An aspartate sits on a strand in the target site, among arginines, threonines and several nonpolar side chains. The target is a 3D domain-containing protein from Lachnospiraceae, and the binder is a 78-residue minibinder that meets it mainly through its first and third helices. All structures here are computed, and every verdict on binding is a prediction drawn from them, not a measurement.

Target sequence: MKKSLTKIFAVTAIISTILSNAVYAAPKRGEKIGTFRVTAYTNYTRSGKYKNIPTAKGMMPKANHTVATNWKEIPAGSKIMIGDSDIVYTVEDTGNFTGLVDIYMGSYGAMQEWGMHRLPVYRVIEE

Starting binder: MADFNDLLDLFFDIQPKLTPEERGEIIIELRKLGVEISESSTTEEIIAALKRNEESIEKSDPFKELIERLEKLREEKQ

This is the structural model for those sequences.
Amino acid sequence: MKKSLTKIFAVTAIISTILSNAVYAAPKRGEKIGTFRVTAYTNYTRSGKYKNIPTAKGMMPKANHTVATNWKEIPAGSKIMIGDSDIVYTVEDTGNFTGLVDIYMGSYGAMQEWGMHRLPVYRVIEE
Amino acid sequence: MADFNDLLDLFFDIQPKLTPEERGEIIIELRKLGVEISESSTTEEIIAALKRNEESIEKSDPFKELIERLEKLREEKQ
């Protein structure tokens, strides 16, 4: 949320103390959607070449952001958190699987090291 | 009964332990099921292809046979 720069300058000294406590809450885990198989995918090949494969929503996937889901289970656009990670993922891609969340990762090695985990998946609360 | 998620679980469990012969045999069976892979596909490419070929595979007798074969391999490789 952005305000007028003039108001921000005048109020910044006062709000700095208040904002540290109140206005911007970090994202929090909300309702548990379920426990899912959590796998990984990437647009990088083993040799490190990048393949220009857009997500089902038409953008390029981004590490620490994009996940693929079955949209009947977790709708496109949903923001989720997985396990104990503080990363907020956005459902920007899809696949023909059930009970699975596929995390986009920024390298072939990261995808390979991840493998598969069974993890709780939560809806994100933004207040 | 066994489904696509069970196939994924089994494959994740055994793939690091497969001999080249066993891997080749599994690739042949997956191709018979309609999975679009080649003999040169990496493990990660096979997994990605499995994620795309879910529903029609689960209803076939070849699918059930592959599940049973993978279960036996997992037991052998404990």

Mutations are always in the binder. Each mutant is built on the running best, initially the starting design, and compared with it.

## Mutant 1

Asn5, in the first helix, lies against target Arg37 and hydrogen-bonds to the backbone and side chain of target Thr98. What does Asn5Trp do?

Prediction: Binding is predicted to be weaker, so Asn5 stays. The mutant has no reliable placement on the target, perhaps because a rigid indole cannot reproduce the amide's hydrogen bonds.

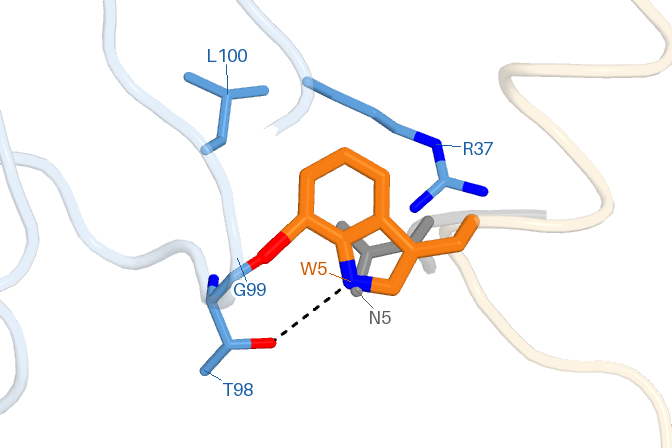
Asn5Trp, with the old side chain in gray, the new one in orange, and target Arg37, Thr98, Gly99 and Leu100 in blue. These views use one predicted model apiece and draw its polar contacts as dashes; the text counts only contacts that most of the models share.

## Mutant 2

The binder's loop residue Thr42 hydrogen-bonds to target Tyr108. How does Thr42Ser fare?

Prediction: Predicted binding is about the same, and Thr42 is retained. Serine only grazes Tyr108, which suggests that this hydrogen bond contributes little.

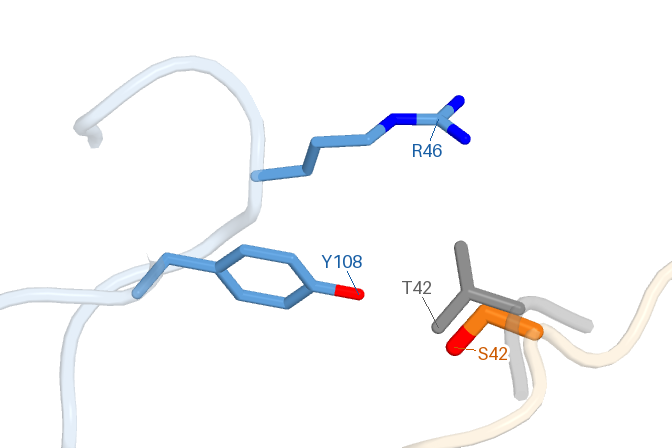
Thr42Ser beside target Arg46 and Tyr108.

## Mutant 3

In the first helix, Phe4 has no lasting contact with the target, and Asp6 just brushes target Arg37. What follows from Phe4Glu+Asp6Glu?

Prediction: The pair weakens predicted binding and is dropped. No dependable complex emerges. Losing the ring may disturb the binder's own packing, but the two effects cannot be separated here.

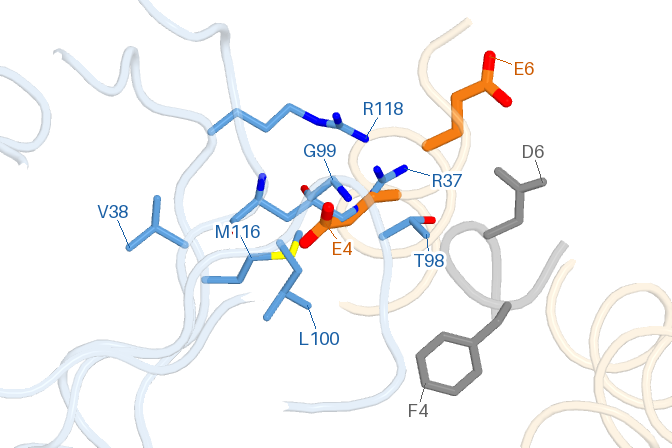
Phe4Glu+Asp6Glu overlaid on the earlier pose, near target Arg37, Thr98, Leu100 and Arg118.

## Mutant 4

Asn5Gln lengthens the amide that touches target Arg37 and hydrogen-bonds to target Thr98. What is the effect?

Prediction: There is little change in predicted binding, and Asn5 remains. Glutamine gives up Thr98 but rests on Arg37 and hydrogen-bonds to it, plausibly an even trade.

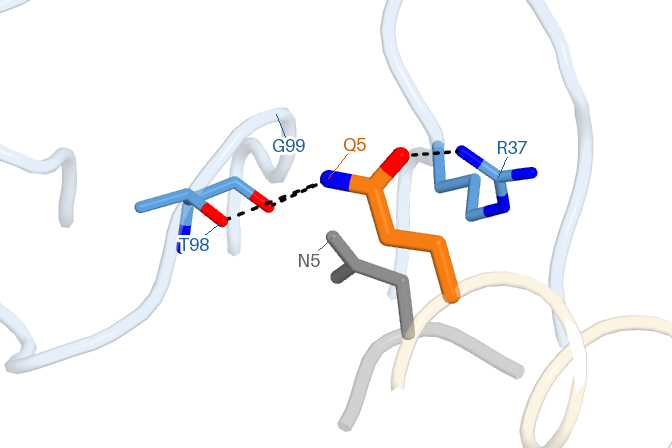
Asn5Gln with target Arg37, Thr98 and Gly99.

## Mutant 5

Phe4 makes no persistent contact across the interface. What happens with Phe4Val alone?

Prediction: Predicted binding is weaker, so Phe4 stays. The mutant's placement is uncertain, and target contacts do not explain the loss. Both mutants lacking this ring suffer, so it may support the binder's fold.

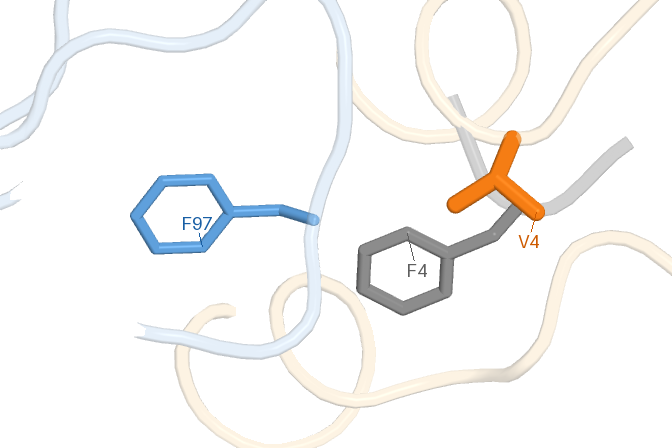
Phe4Val with target Phe97.

## Mutant 6

Lys51, in the third helix, forms a salt bridge with target Asp102 and hydrogen-bonds to target Thr39 and the backbone of target Ala40. How does Lys51Gln compare?

Prediction: Much weaker binding is predicted, and the mutation is discarded. The model finds no convincing pose. A shorter, neutral amide probably cannot replace an ammonium group that both pairs with a carboxylate and donates hydrogen bonds.

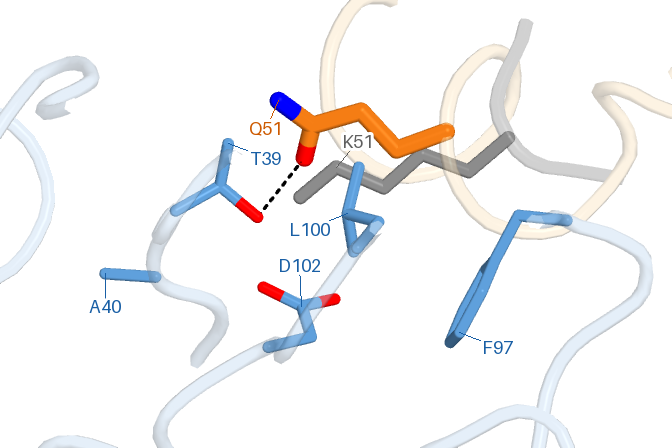
Lys51Gln among target Thr39, Ala40, Phe97, Leu100 and Asp102.

## Mutant 7

Leu8, in the first helix, grazes target Leu100. Glu44, in the third, lies against target Tyr108, Met111 and Gln112, hydrogen-bonding to the last. What does Leu8Pro+Glu44Asn do?

Prediction: Predicted binding is far weaker, and neither mutation is kept. The binder has no settled placement. Proline lacks the backbone NH that a helix uses and is a plausible cause, though Asn44 may also contribute.

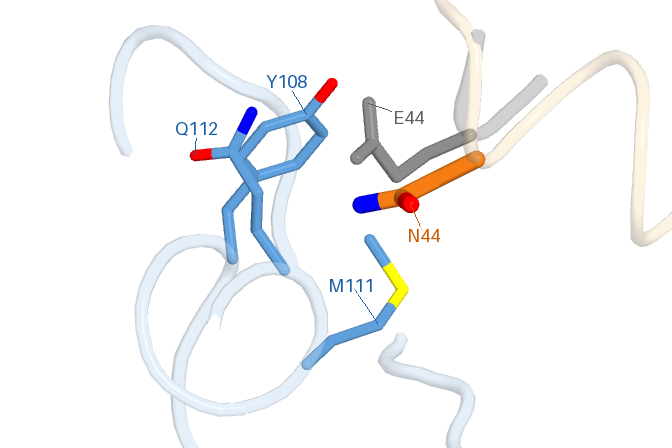
Glu44Asn overlaid on the earlier pose, with target Tyr108, Met111 and Gln112.

## Mutant 8

Lys51Phe puts an aromatic ring where lysine meets target Thr39, Ala40 and Asp102. What results?

Prediction: The ring makes predicted binding much weaker, so Lys51 stays. No trustworthy pose is found. Phenylalanine offers neither charge nor a hydrogen-bond donor, probably leaving these polar groups without a partner.

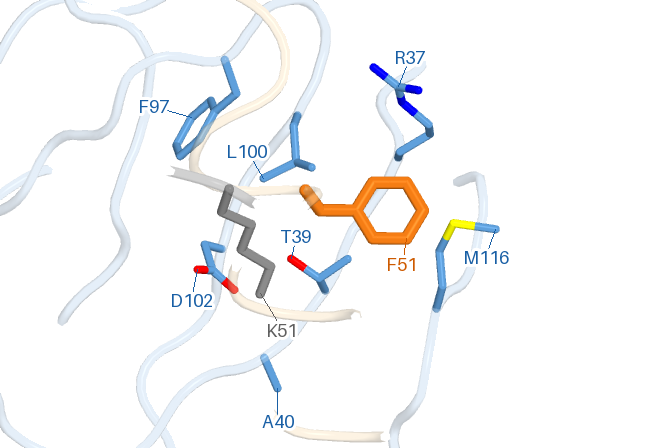
Lys51Phe with target Thr39, Ala40, Phe97, Leu100 and Asp102.

## Mutant 9

Lys51 pairs with target Asp102. A helical turn away, Glu54 touches target Asn96 and Phe97 and hydrogen-bonds to the target backbone at Phe97 and Thr98. How does Lys51Gln+Glu54Arg fare?

Prediction: Predicted binding is far weaker, with no clear docking arrangement, and the pair is dropped. Arginine is ill suited to accepting backbone hydrogen bonds, but Lys51Gln alone already causes a large loss, so the effect of Glu54Arg is unknown.

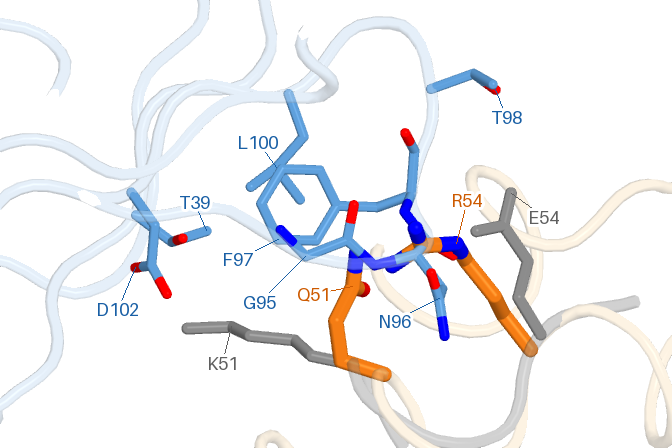
Lys51Gln+Glu54Arg overlaid on the earlier pose, near target Thr39, Asn96, Phe97, Thr98 and Asp102.

## Mutant 10

Glu44 rests on Tyr108, Met111 and Gln112 of a target helix and hydrogen-bonds to Gln112. What does Glu44Val do?

Prediction: Predicted binding is much stronger, and this mutant becomes the running best. Valine keeps the same neighbors without the hydrogen bond, and a compact nonpolar group probably suits the tyrosine ring and methionine better than a carboxylate does. Added contacts elsewhere may help: binder Asp9 leans on target Arg37, binder Ser40 makes a backbone hydrogen bond to target Arg46, and binder Glu45 hydrogen-bonds to target Tyr108.

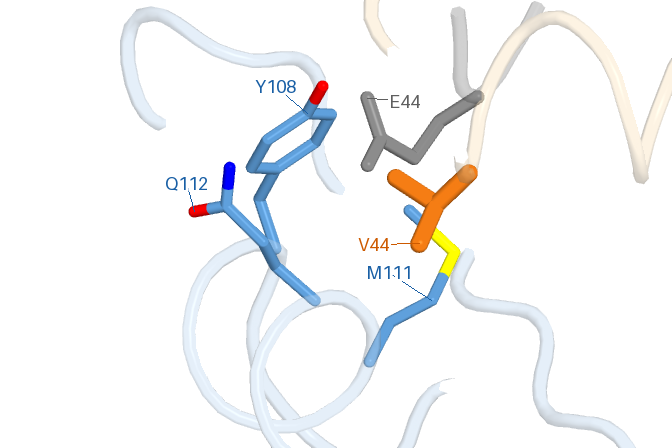
Glu44Val against target Tyr108, Met111 and Gln112.

## Mutant 11

With Val44 in place, Asn5 touches target Arg37 and hydrogen-bonds to the backbone of target Thr98. What comes of Asn5Ser?

Prediction: Serine gives weaker predicted binding and is not adopted. It still touches Arg37 but loses the bond to Thr98, probably because it is too short.

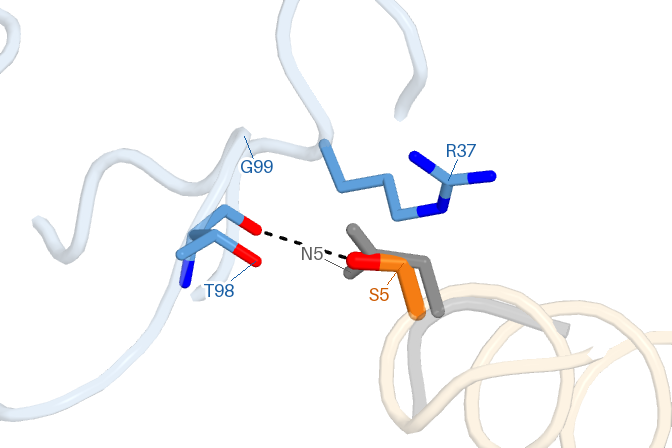
Asn5Ser near target Arg37, Thr98 and Gly99.

## Mutant 12

Asn5 contacts target Arg37 and Thr98, while the binder's loop residue Ser41 skims target Arg46. How does Asn5Arg+Ser41Asn compare?

Prediction: Binding is predicted to be stronger, and both mutations join Val44 in the running best. Arg5 lies along target Arg37, Thr98 and Leu100 and hydrogen-bonds to the backbone and side chain of Thr98, while binder Leu8 settles onto Leu100. These gains may outweigh the nearby positive charge of Arg37. Asn41 still only skims Arg46, but neither mutation is tested alone, so the credit belongs to the pair.

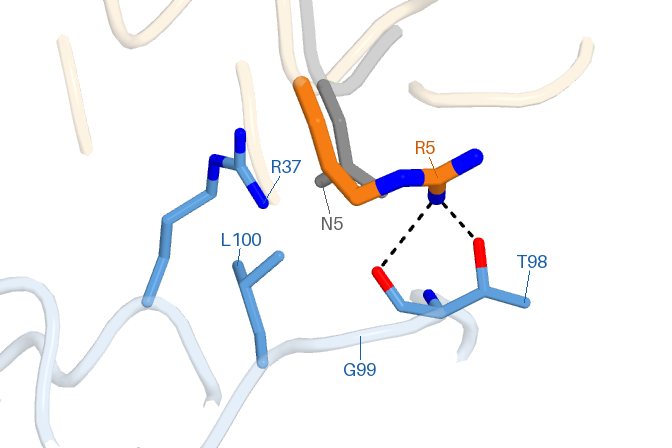
Asn5Arg with target Arg37, Thr98, Gly99 and Leu100.

## Mutant 13

Leu8 now sits against target Leu100 and Met116, and Phe12, a turn along the first helix, covers target Gly115 and Met116. What does Leu8Thr+Phe12Leu do?

Prediction: Predicted binding becomes much weaker, and the pair is set aside. No reliable complex forms in the model. Shrinking both side chains probably thins a shared hydrophobic patch, though either change could dominate.

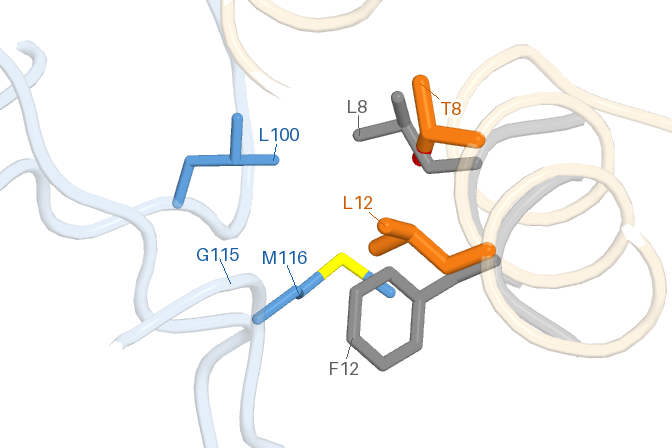
Leu8Thr+Phe12Leu overlaid on the earlier pose, with target Leu100, Gly115 and Met116.

## Mutant 14

Leu8Trp enlarges the side chain that meets target Leu100 and Met116. What is the result?

Prediction: Far weaker binding is expected, so Leu8 stays. The pose is unresolved. The space that accommodates leucine may be too tight for an indole.

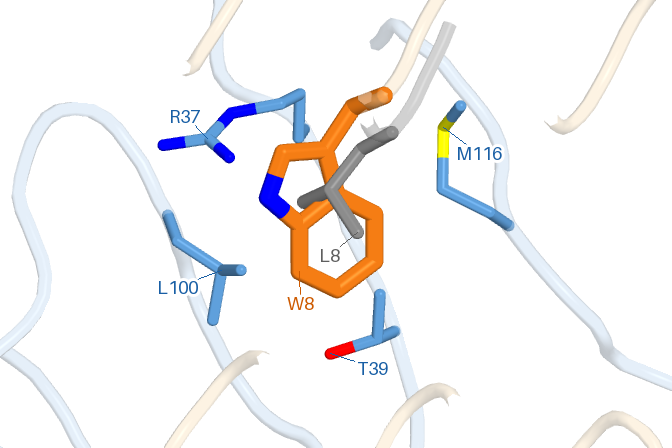
Leu8Trp among target Arg37, Thr39, Leu100 and Met116.

## Mutant 15

Arg5 hydrogen-bonds to target Thr98, touches target Leu100 and lies close to the positive target Arg37. What happens when Arg5Asp reverses its charge?

Prediction: The reversal leaves predicted binding much weaker, and Arg5 is retained. No credible pose emerges. Aspartate could attract Arg37, but it is short and cannot donate side-chain hydrogen bonds, so reach and bonding seem to matter more here than charge.

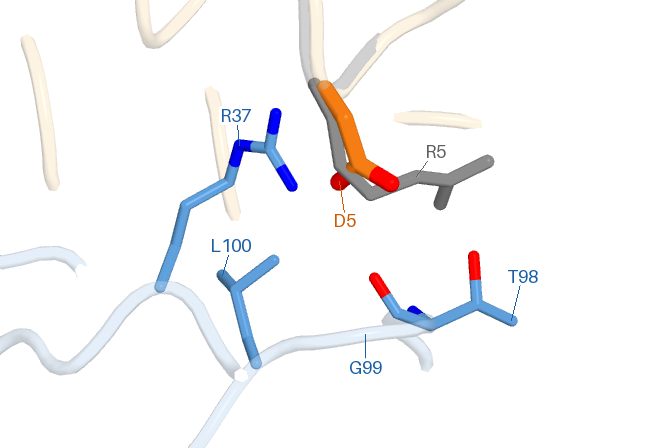
Arg5Asp overlaid on the earlier pose, beside target Arg37, Thr98, Gly99 and Leu100.

## Mutant 16

Asp9, in the first helix, forms salt bridges with target Arg37 and Arg118. How does Asp9Trp fare?

Prediction: Predicted binding is far weaker, and Asp9 stays. The binder cannot be placed with confidence. Tryptophan likely deprives the arginines of their countercharge and may also crowd them.

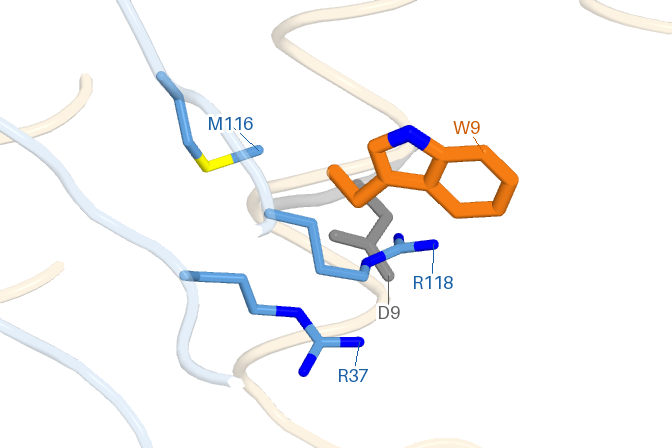
Asp9Trp overlaid on the earlier pose, with target Arg37, Met116 and Arg118.

## Mutant 17

Lys51 touches target Leu100 while bonding to target Thr39, Ala40 and Asp102. What does Lys51Val do?

Prediction: Valine yields much weaker predicted binding and is rejected. It touches target Phe97 and Leu100 but makes none of lysine's polar contacts. Binder Arg5 also loses hold of target Thr98, although binder Thr42 gains a hydrogen bond to target Gln112. As with glutamine and phenylalanine, the missing ammonium group is the likely cause.

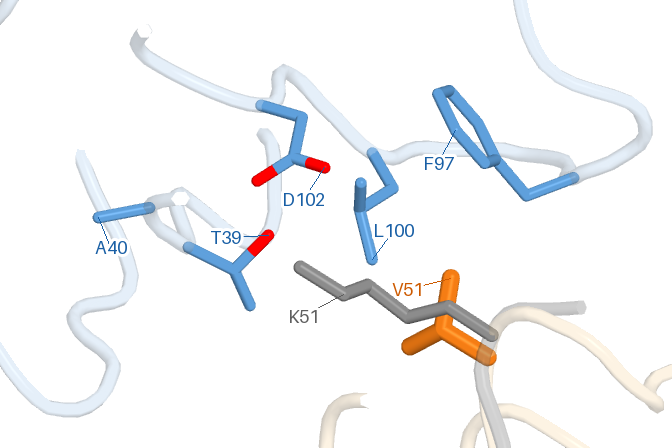
Lys51Val with target Thr39, Ala40, Phe97, Leu100 and Asp102.

## Mutant 18

Ile14, in the first helix, has no regular partner on the target. What follows from Ile14Leu?

Prediction: Predicted binding is essentially unchanged, and Ile14 remains. Leucine makes no lasting contact either, and presumably fills a similar role within the binder.

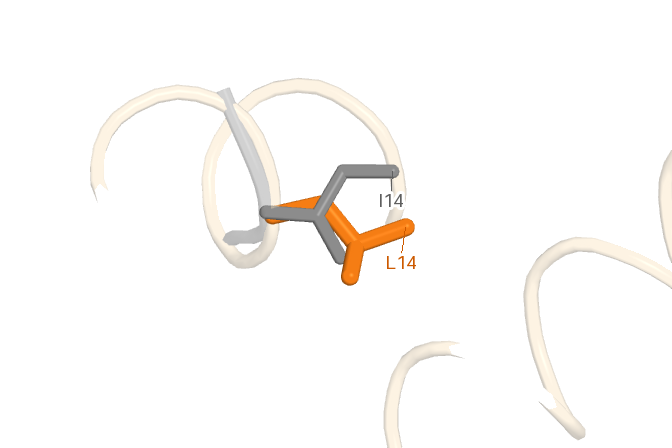
Ile14Leu, with no target residue close enough to draw.

## Mutant 19

Phe12 covers Gly115 and Met116 in a target loop. How does Phe12Trp compare?

Prediction: Stronger binding is predicted, and Trp12 enters the running best. It covers the same residues and adds a hydrogen bond to the Met116 backbone, although binder Val44 loses contact with target Tyr108. The indole NH, a donor that phenylalanine lacks, probably explains the gain.

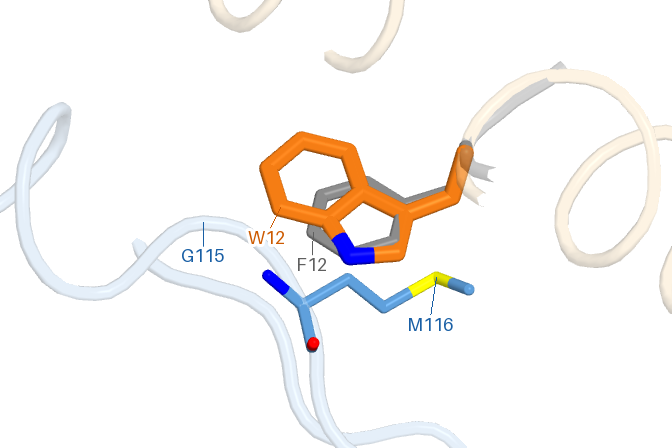
Phe12Trp against target Gly115 and Met116.

## What the target wants

The overall best design carries Asn5Arg+Phe12Trp+Ser41Asn+Glu44Val. Its interface is modeled with confidence, and its predicted binding is much stronger than that of the starting design.

Final binder: MADFRDLLDLFWDIQPKLTPEERGEIIIELRKLGVEISESNTTVEIIAALKRNEESIEKSDPFKELIERLEKLREEKQ

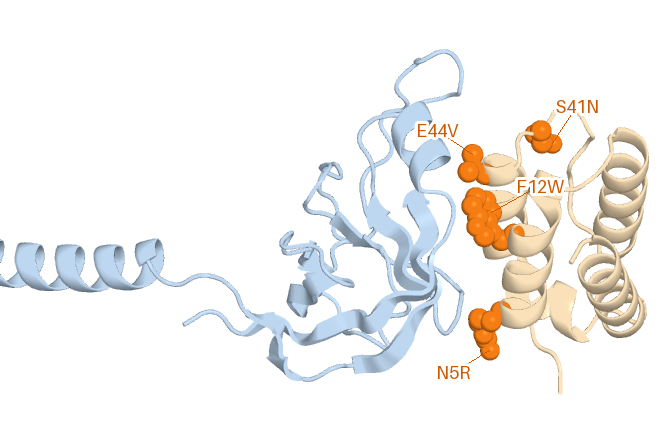
The whole final complex, with the target in pale blue, the binder in pale orange and the side chains that differ from the start as orange spheres.

On the binder's third helix, the predictions favor lysine at position 51, facing target Asp102, Thr39 and Ala40, and a compact nonpolar residue, valine, at 44, against target Met111 and Gln112. Binder Glu45 engages target Arg46 and Tyr108, and binder Glu54 engages target Phe97 and Thr98, though neither glutamate is tested alone.

On the first helix, they favor leucine at 8 against target Leu100 and Met116, an acid at 9 beside target Arg37, and tryptophan at 12, where it can both cover the target loop and bond to its backbone. Position 5 appears to suit a polar side chain able to hydrogen-bond to target Thr98 or Arg37, with arginine doing best in the company of binder Asn41.

The predictions argue against neutral replacements for Lys51, tryptophan at 5, 8 or 9, and serine or aspartate at 5. They also disfavor shrinking positions 8 and 12 together, and probably proline within the first helix. Binder Phe4 is best left in place despite having no steady contact with the target, while conservative changes at 14 and 42 make little predicted difference.